# Minibinder against a cyanobacterial L,D-transpeptidase domain: edit notes

The binder covers a patch of target strands edged by loops. Tryptophans give the patch broad, flat, greasy faces, arginines add positive charge, and a nearby loop carries a histidine and a cysteine. One target strand also has free backbone, so a binder strand can pair alongside it. The target is the L,D-TPase catalytic domain-containing protein from Cyanophyceae. The binder is a 64-residue minibinder with three strands followed by three helices.

Everything said here about structure or binding is inferred by computation; none of it has been observed in an experiment.

Target sequence: MVSAEVPVAVESPSPPVEPPPTATQQQSTVRLEVSLSNREVTVYNGTAPAQTYPIAIGRAGHETPVGTFEIQQMRQNPTWIHPVTDERFKGGTPGNPLGTRWIGFWTDGRNWIGFHGTPEPGSVGQAISHGCLRMHNQDVEELFEQVEMGTLVTVVD

Starting binder sequence: MVELDGFQISKNGNYLQFIFYEDGEDVFASIDKDEFLEKGSPKLKERFERLKKKYPEFFAELLK

The two are predicted to dock like this:
């Protein structure tokens, strides 16, 4: 199974490939499955699981939504601003709760849920978030290189 | 979500989420709604109030 090349940004031009009915890019896609009960995300290449990572999930009352979604935001080293003091924290620093990567896949037009890193590795594997999926920084960095805008994310119990 | 000049506000439960572009990068923040109304920074409150004027129905629902 050929792994997708490093994803080109949202505006990547589609090559004009038209042997009709063969859509090669669509048939060899990476996808993600999130198991809320196992607190893991698995990278699939076709039907074969390739890599599994532990995750923190949403706590009671802030459950991570179940369903199939598409990655819609990807950011390296996202900046966090403290909403009371206006202090800015670069991605990957102790004051930044997003760690080193952000991968957003769910929105209802009023909020976002996604994968991100953490400065607190002990939180991974627990149901403690407000709905986002926390990962070790090294793990989310690896995940970031395997996915692209539009990658399917299926969340199951 | 609502947006003015690249500053986005959305709500997740009782939490507000802010996404905006500043100094060449996307910036993220979130805070409990009641804590924000009480203690939110002047910078974020100013942008919140501008959006509230532009989208009064969204904010009437959000502030319930």
């Amino acid at each position: 199974m050929v792994s997708a090349e490093v994803p080109v940004a949202v505006e990547s031009p589609s090559p004009p490939v038209e042997p009709p009915p063969t859509a090669t890019q669509q048939q060899s896609t990476v996808r993600l499955e999130v198991s809320l009960s196992n607190r893991e995300v698995t990278v699939y290449n076709g039907t074969a699981p390739a890599q599994t990572y532990p995750i923190a999930i949403g706590r009671a009352g802030h459950e991570t939504p179940v369903g199939t979604f598409e990655i819609q935001q990807m950011r390296q080293n996202p900046t966090w601003i403290h909403p009371v003091t206006d202090e800015r924290f670069k991605g990957g620093t102790p004051g930044n709760p997003l760690g080193t990567r952000w991968i957003g896949f769910w929105t209802d037009g009023r909020n976002w849920i996604g994968f991100h890193g953490t400065p607190e590795p002990g939180s991974v594997g627990q149901a403690i978030s407000h709905g986002c999926l926390r990962m070790h920084n090294q793990d989310v960095e690896e995940l970031f290189e395997q996915v692209e805008m539009g990658t399917l994310v299926t969340v199951v119990d | 979500m609502v947006e003015l000049d690249g500053f986005q506000i959305s709500k997740n439960g009782n939490y507000l989420q802010f996404i905006f572009y500043e100094d060449g990068e996307d910036v993220f923040a979130s805070i409990d709604k009641d804590e924000f109304l009480e203690k939110g920074s002047p910078k974020l409150k100013e942008r919140f109030e501008r959006l509230k004027k532009k989208y009064p129905e969204f904010f009437a629902e959000l502030l319930k």

In the starting model, binder strand 3 does much of the work. F28 pairs its backbone with target T79 and I81 and sets its ring among R75, P78, W80, L98 and W102. Binder E25 and D26 form salt bridges with target R88 and R75. Strands 1 and 2 reach toward target R110, N111, W112 and H130, while the helices and their loops border P83, V84 and D86.

Each round changes two binder residues in the incumbent, the best design so far.

## Strands 1 to 3, from H130 to T79

Round 1 tries N12I/Q17S. The sequence containing N12I/Q17S is predicted to bind the target more loosely, so the incumbent stays. In the incumbent, the N12 side chain hydrogen-bonds to the backbone of target H130 and the residue rests on N111; the Q17 side chain hydrogen-bonds to the backbone of W112. The variant has no reliable modelled pose, so its own contacts are unknown. A likely factor is that isoleucine's side chain cannot hydrogen-bond as asparagine's does.

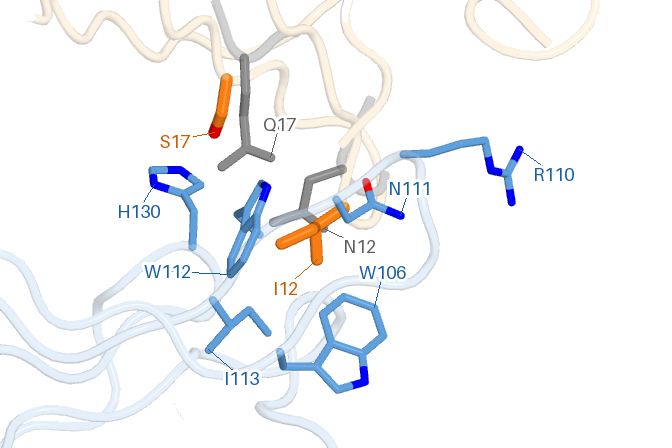
Close-up of N12I/Q17S, old side chains gray, new ones orange and target residues blue, including N111, W112 and H130. In every panel, a dashed line is a polar contact in that particular model; a bond that most other predictions lack is treated as absent in the text.

Round 2 tries V2F/V27K. Predicted affinity for the target after V2F/V27K: improved. Both edits are carried forward. Position 2 has no steady target contact before or after. K27 lies against target T79 and I81, just as V27 did. The pose shifts, and M1's backbone bond to G109 and E22's salt bridge with R88 disappear, as does the close approach of K43 to the like-charged R88. The contacts do not clearly account for the gain; perhaps lysine's long carbon chain keeps the greasy contact while its charge stays in water.

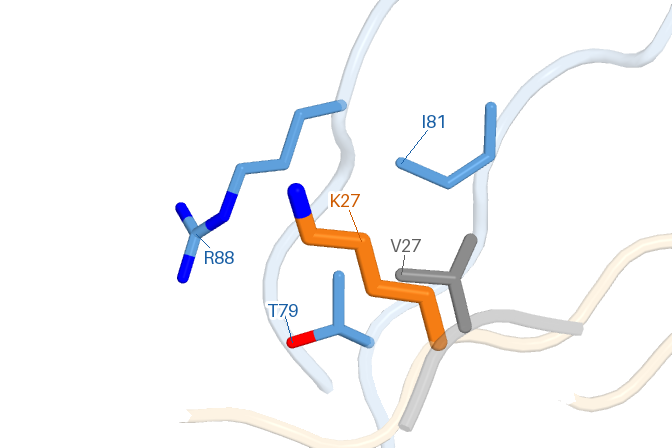
Close-up of V27K with target residues T79, I81 and R88.

Round 3 tries Q17R/I19M. Judged against the incumbent, the Q17R/I19M variant's modelled hold on the target is far looser, and the edits are dropped. Q17 starts with its side-chain hydrogen bond to the backbone of W112, and I19 sits against the W112 ring. No dependable pose is available for the pair, so the contacts cannot say which edit hurts. Arginine's greater length and charge may be awkward in this setting, but that is only an inference.

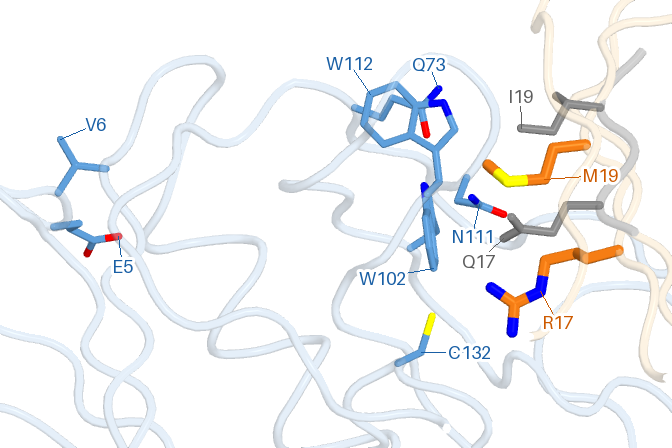
Close-up of I19M and Q17R with target residues including Q73, W102, W112 and C132.

Round 4 tries I19M/K33L. Against the target, the I19M/K33L form is expected to perform better than the incumbent, and it takes over. On paper the contacts get thinner: I19 leaves W112, and M19 only grazes Q73. Position 33, on helix 1, has no steady target contact with either residue. The interface therefore does not explain the improvement. The result does suggest that I19M need not be the harmful half of round 3.

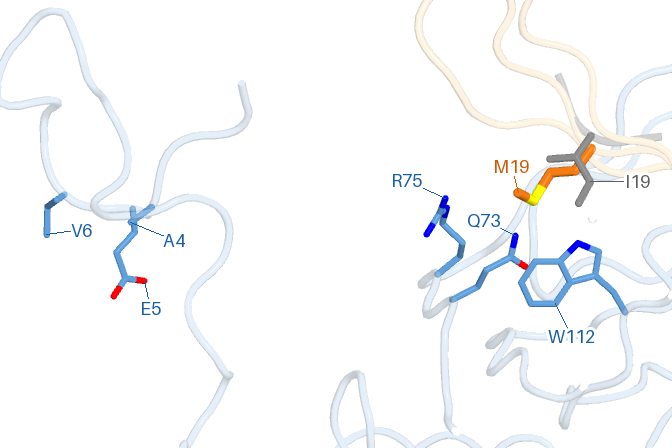
Close-up of I19M with target residues including Q73, R75 and W112.

Round 5 tries Q17R/E57D. The sequence containing Q17R/E57D is predicted to bind the target much more loosely, so the incumbent stays. Q17 still holds the backbone of W112 through its side chain, while E57, on helix 3, has no steady target contact. The variant's pose is too uncertain to read. Since E57D is a mild change away from the interface, suspicion falls on the arginine in this background, though the pair does not isolate it.

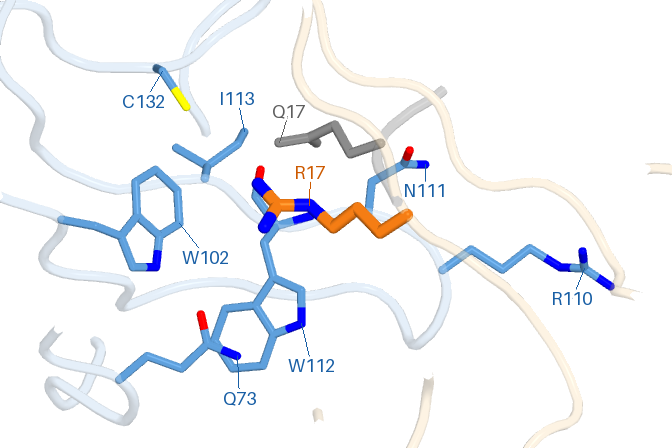
Close-up of Q17R with target residues including Q73, R110, W112 and C132.

## Strand 1 and its neighbours, around N111 and W112

Round 6 tries S10Y/A29K. Predicted affinity for the target after S10Y/A29K: sharply reduced. Neither edit is kept. In the incumbent, S10 rests on target N111 and its side chain hydrogen-bonds to the backbone of W112; A29 lies against I81. Both are small residues in contact with the target, and both replacements are much larger. Crowding is a reasonable inference, but the model gives no trustworthy pose to confirm it.

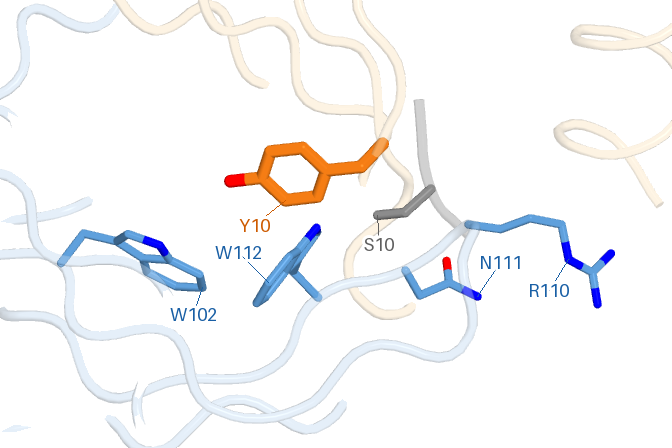
Close-up of S10Y with target residues W102, R110, N111 and W112.

Round 7 tries K11Y/K43H. Judged against the incumbent, the K11Y/K43H variant's modelled hold on the target is neither firmer nor looser, to a close approximation, and the incumbent stays. Position 11 pairs backbone to backbone with target R110 whether it is lysine or tyrosine. K43 only grazes D86, whereas H43 hydrogen-bonds to it and rests on it, and S41 also moves against D86. In exchange, S10 loses its bond to the backbone of W112 and N12 loses its bond to that of H130. Gains at one edge may be offset by losses at the other.

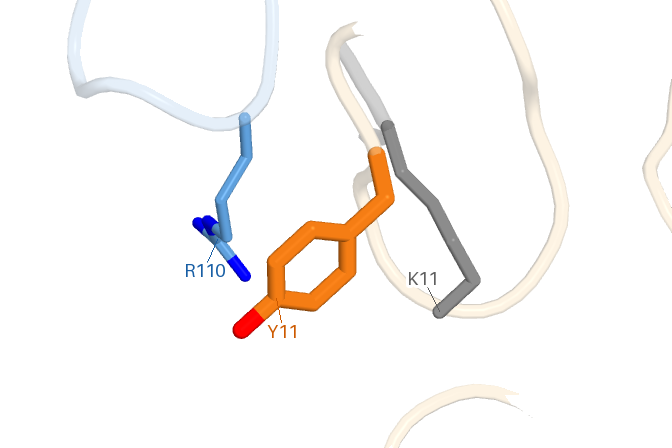
Close-up of K11Y with target residue R110, the old binder laid onto the new pose.

Round 8 tries M1F/Y15N. Against the target, the M1F/Y15N form is expected to perform worse than the incumbent, and it is set aside. M1 lies on target W112, but F1 moves to T107. Y15 covers H130, but N15 makes no steady contact. S10 loses both N111 and the backbone of W112, and N12 again lets go of the backbone of H130. Asparagine is smaller than tyrosine and has no ring, which probably leaves H130 less covered; the share owed to M1F is unknown.

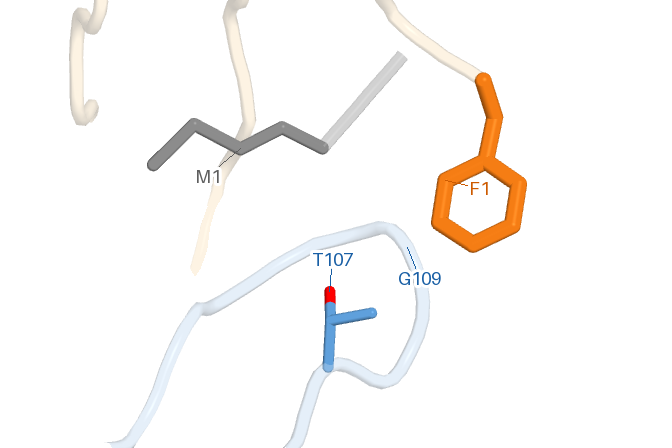
Close-up of M1F with target residues T107 and G109, the old binder laid onto the new pose.

## W80, and the W106–W112 pair

Round 9 tries S30A/E46A. The sequence containing S30A/E46A is predicted to bind the target more tightly, and it becomes the incumbent. S30 has only marginal contact with target W80 and P83, while A30 settles against W80. E46, on helix 2, has no steady target contact, and neither does A46. M1 loses its place on W112. Alanine has no polar hydroxyl to set against the aromatic ring, which may favor it here.

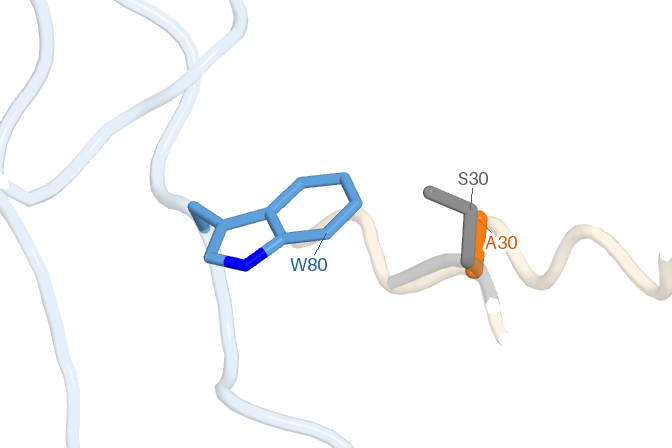
Close-up of S30A with target residue W80.

Round 10 tries Q8M/Q17R. Predicted affinity for the target after Q8M/Q17R: improved. Both edits are carried forward. Q8 hydrogen-bonds to target Q73; M8 gives that up and skims W106 and W112. Q17's side-chain bond to the backbone of W112 is replaced by an arginine that lies on W112 and C132 and hydrogen-bonds to the backbone of H130. S41 also gains a hydrogen bond to D86, and F58 now sits on R110. Arginine's long side chain plausibly supplies the added reach. It fares badly in rounds 3 and 5, where Q8 is still present, so M8 may matter to its success, but no round tests that alone.

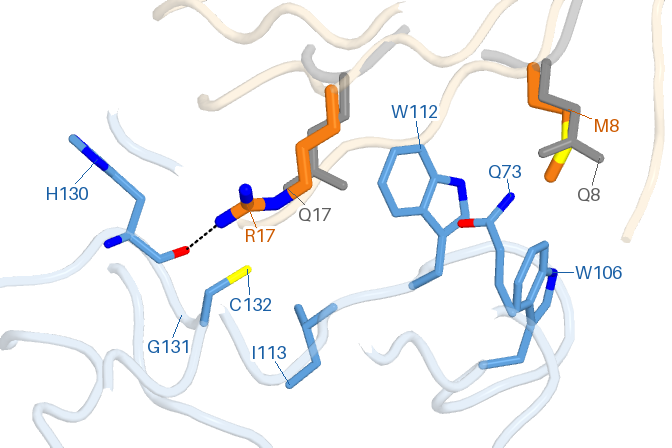
Close-up of Q17R and Q8M with target residues including Q73, W106, W112, H130 and C132.

## N111, T79 and P83

Round 11 tries S10I/K27W. Judged against the incumbent, the S10I/K27W variant's modelled hold on the target is far looser, so both edits are dropped. S10 rests on target N111 and W112 and hydrogen-bonds to W112; K27 lies along T79 and I81. The variant's pose cannot be trusted, so its contacts remain unknown. One probable cost is that isoleucine's side chain has no group to replace serine's hydrogen bond.

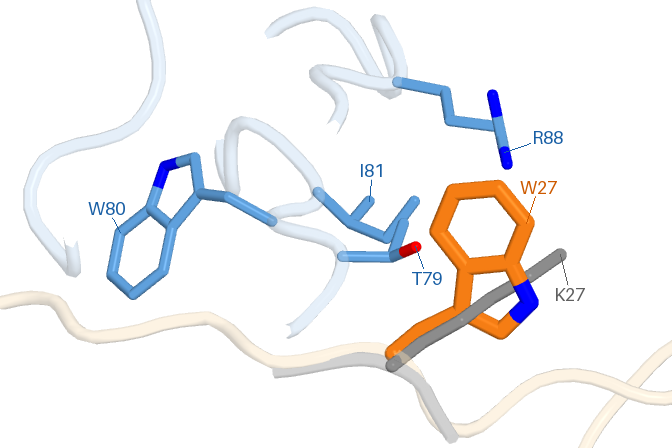
Close-up of K27W with target residues T79, W80, I81 and R88, the variant laid onto the earlier design's pose.

Round 12 tries M8V/L44I. Against the target, the M8V/L44I form is expected to perform far worse than the incumbent, which stays in place. V8 has no steady contact, where M8 at least skims W106 and W112. Position 44 stays on P83 with either residue. The pose shifts: K11 gains a backbone pairing with R110, but M1 leaves W106, R17 leaves W112 and F58 leaves R110. Valine is shorter than methionine and may not reach the tryptophans, though L44I cannot be cleared.

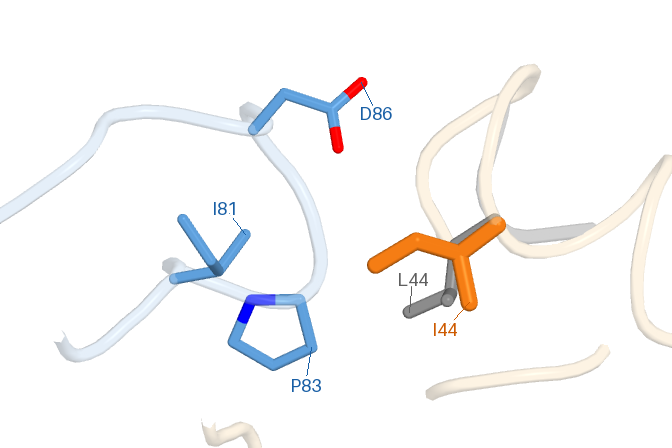
Close-up of L44I with target residues I81, P83 and D86, the old binder laid onto the new pose.

## W80 again, with partners elsewhere

Round 13 tries K11R/A30S. The sequence containing K11R/A30S is predicted to bind the target much more loosely, and it is not kept. The backbone of residue 11 switches from target N111 to R110. S30 still rests on W80, as A30 does. M8 settles on W112 and E61 forms a salt bridge with R110, but M1 loses W106, R17 loses W112 and F58 loses R110. The returning hydroxyl may suit W80 poorly, but the contact itself survives, so this explanation is tentative.

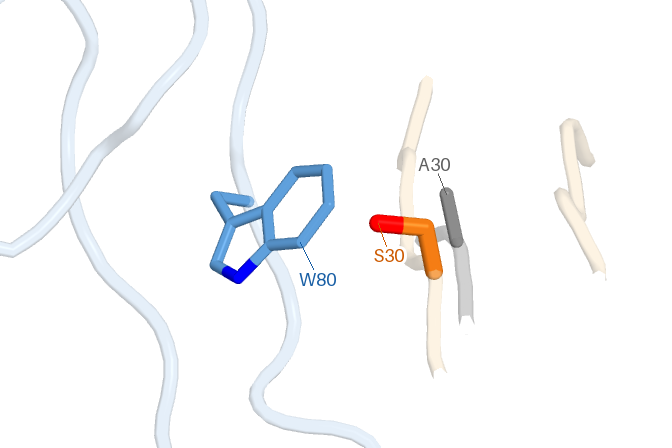
Close-up of A30S with target residue W80.

Round 14 tries A30S/F48W. Predicted affinity for the target after A30S/F48W: sharply reduced. The incumbent stays. A30 lies on target W80, while F48, on helix 2, has no steady target contact. With no reliable pose, the cause stays open: serine's polarity at W80 is one candidate, and a larger ring at position 48 disturbing the binder itself is another.

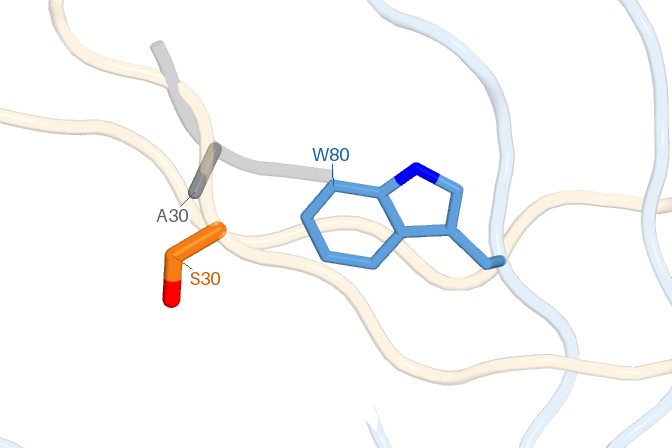
Close-up of A30S with target residue W80, the variant laid onto the earlier design's pose.

Round 15 tries A30S/E35K. Judged against the incumbent, the A30S/E35K variant's modelled hold on the target is far looser, and the pair is dropped. E35, on helix 1, has only a glancing contact with target V84, and A30 again starts on W80. The variant's contacts cannot be read. E35K reverses a charge, so A30S cannot take the whole blame, although it is shared with the two previous rounds.

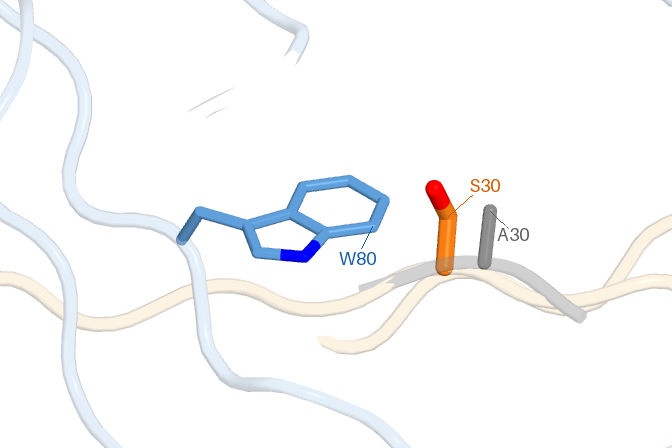
Close-up of A30S with target residue W80, the variant laid onto the earlier design's pose.

## H130 and W106

Round 16 tries M8E/N12V. Against the target, the M8E/N12V form is expected to perform far worse than the incumbent, so neither edit is kept. E8 hydrogen-bonds to target Q73 instead of skimming W106 and W112. V12 rests on N111 but loses N12's side-chain bond to the backbone of H130. The pose shifts: D26 gains a backbone pairing with T79, K27 comes close to the like-charged R88, M1 leaves W106, S10 leaves W112 and R17 loses the backbone of H130. Valine's inability to hydrogen-bond through its side chain is a likely part of the loss.

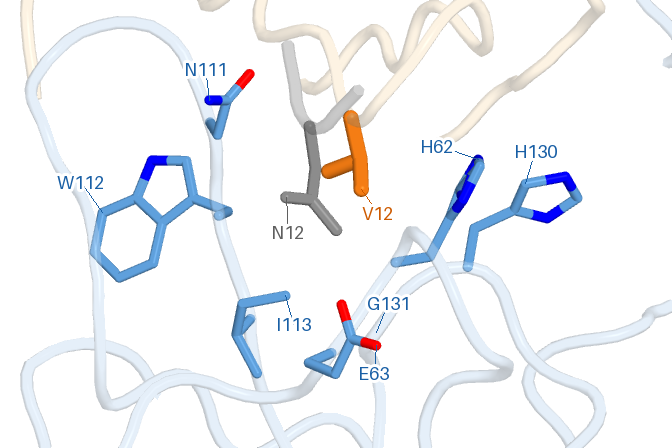
Close-up of N12V with target residues including N111, W112 and H130.

Round 17 tries M1Q/A30S. The sequence containing M1Q/A30S is predicted to bind the target much more loosely, and the incumbent stays. M1 lies on target W106 and A30 on W80. No dependable pose shows what replaces those contacts. Both edits put a more polar side chain against a tryptophan, which is a plausible shared weakness.

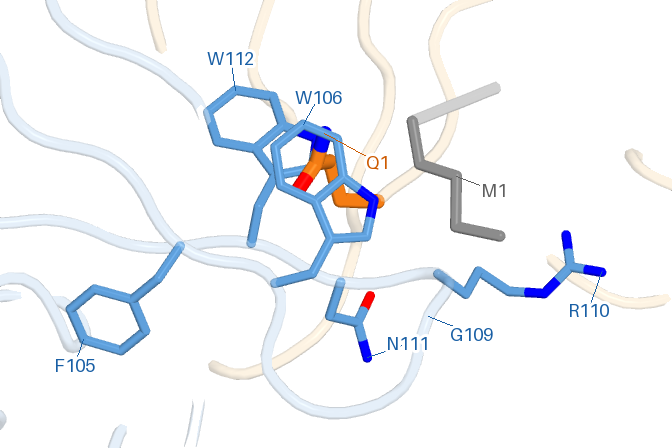
Close-up of M1Q with target residues including W106, G109, N111 and W112, the variant laid onto the earlier design's pose.

## The final design

The best design overall is the incumbent set in round 10. It carries V2F, Q8M, Q17R, I19M, V27K, S30A, K33L and E46A, and is predicted to bind far better than the start.

Final binder sequence: MFELDGFMISKNGNYLRFMFYEDGEDKFAAIDLDEFLEKGSPKLKARFERLKKKYPEFFAELLK

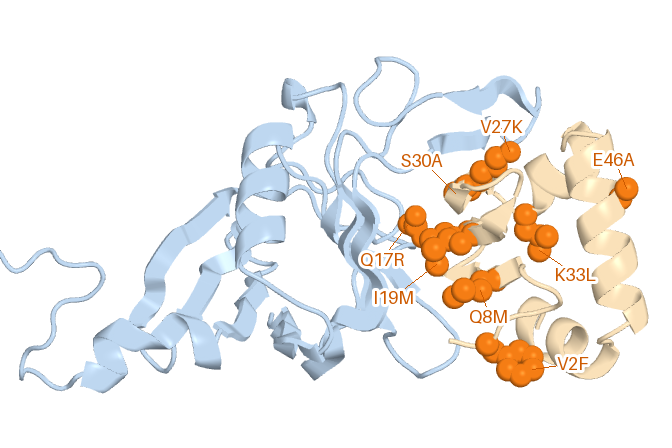
The whole final complex, target pale blue and binder pale orange, with side chains that differ from the start as orange spheres.

## What this surface asks of a binder

The predictions favor strand 3 as the anchor. F28 fills the greasy pocket around target W80 and W102 while its backbone pairs with T79 and I81, and E25 and D26 answer R88 and R75 with negative charge. These three are never edited, so their importance is read from contacts alone. Beside them, position 27 favors lysine over valine or tryptophan, and position 30 favors alanine: serine there appears in four strongly losing pairs, though never by itself.

Near N111 and H130, the predictions favor small, polar S10 and hydrogen-bonding N12. Tyrosine or isoleucine at 10, and isoleucine or valine at 12, appear only in losing pairs. Y15 looks useful as an aromatic cover for H130.

Around W106 and W112, methionine at positions 1 and 8 is the safest modelled choice, and R17 adds reach to W112, C132 and H130. That arginine succeeds only in the round that also brings in M8, so the two are best treated as a set. M19 belongs to the best design for reasons its contacts do not show.

At the P83 to D86 edge, L44 and S41 hold steady contacts, and histidine at 43 looks tolerable, judged only alongside K11Y. What to avoid, on these predictions, is bulk at position 10, lost hydrogen bonding at 12, and added polarity against the tryptophans. Because every round pairs two edits, each of these lessons is a lean rather than a proof.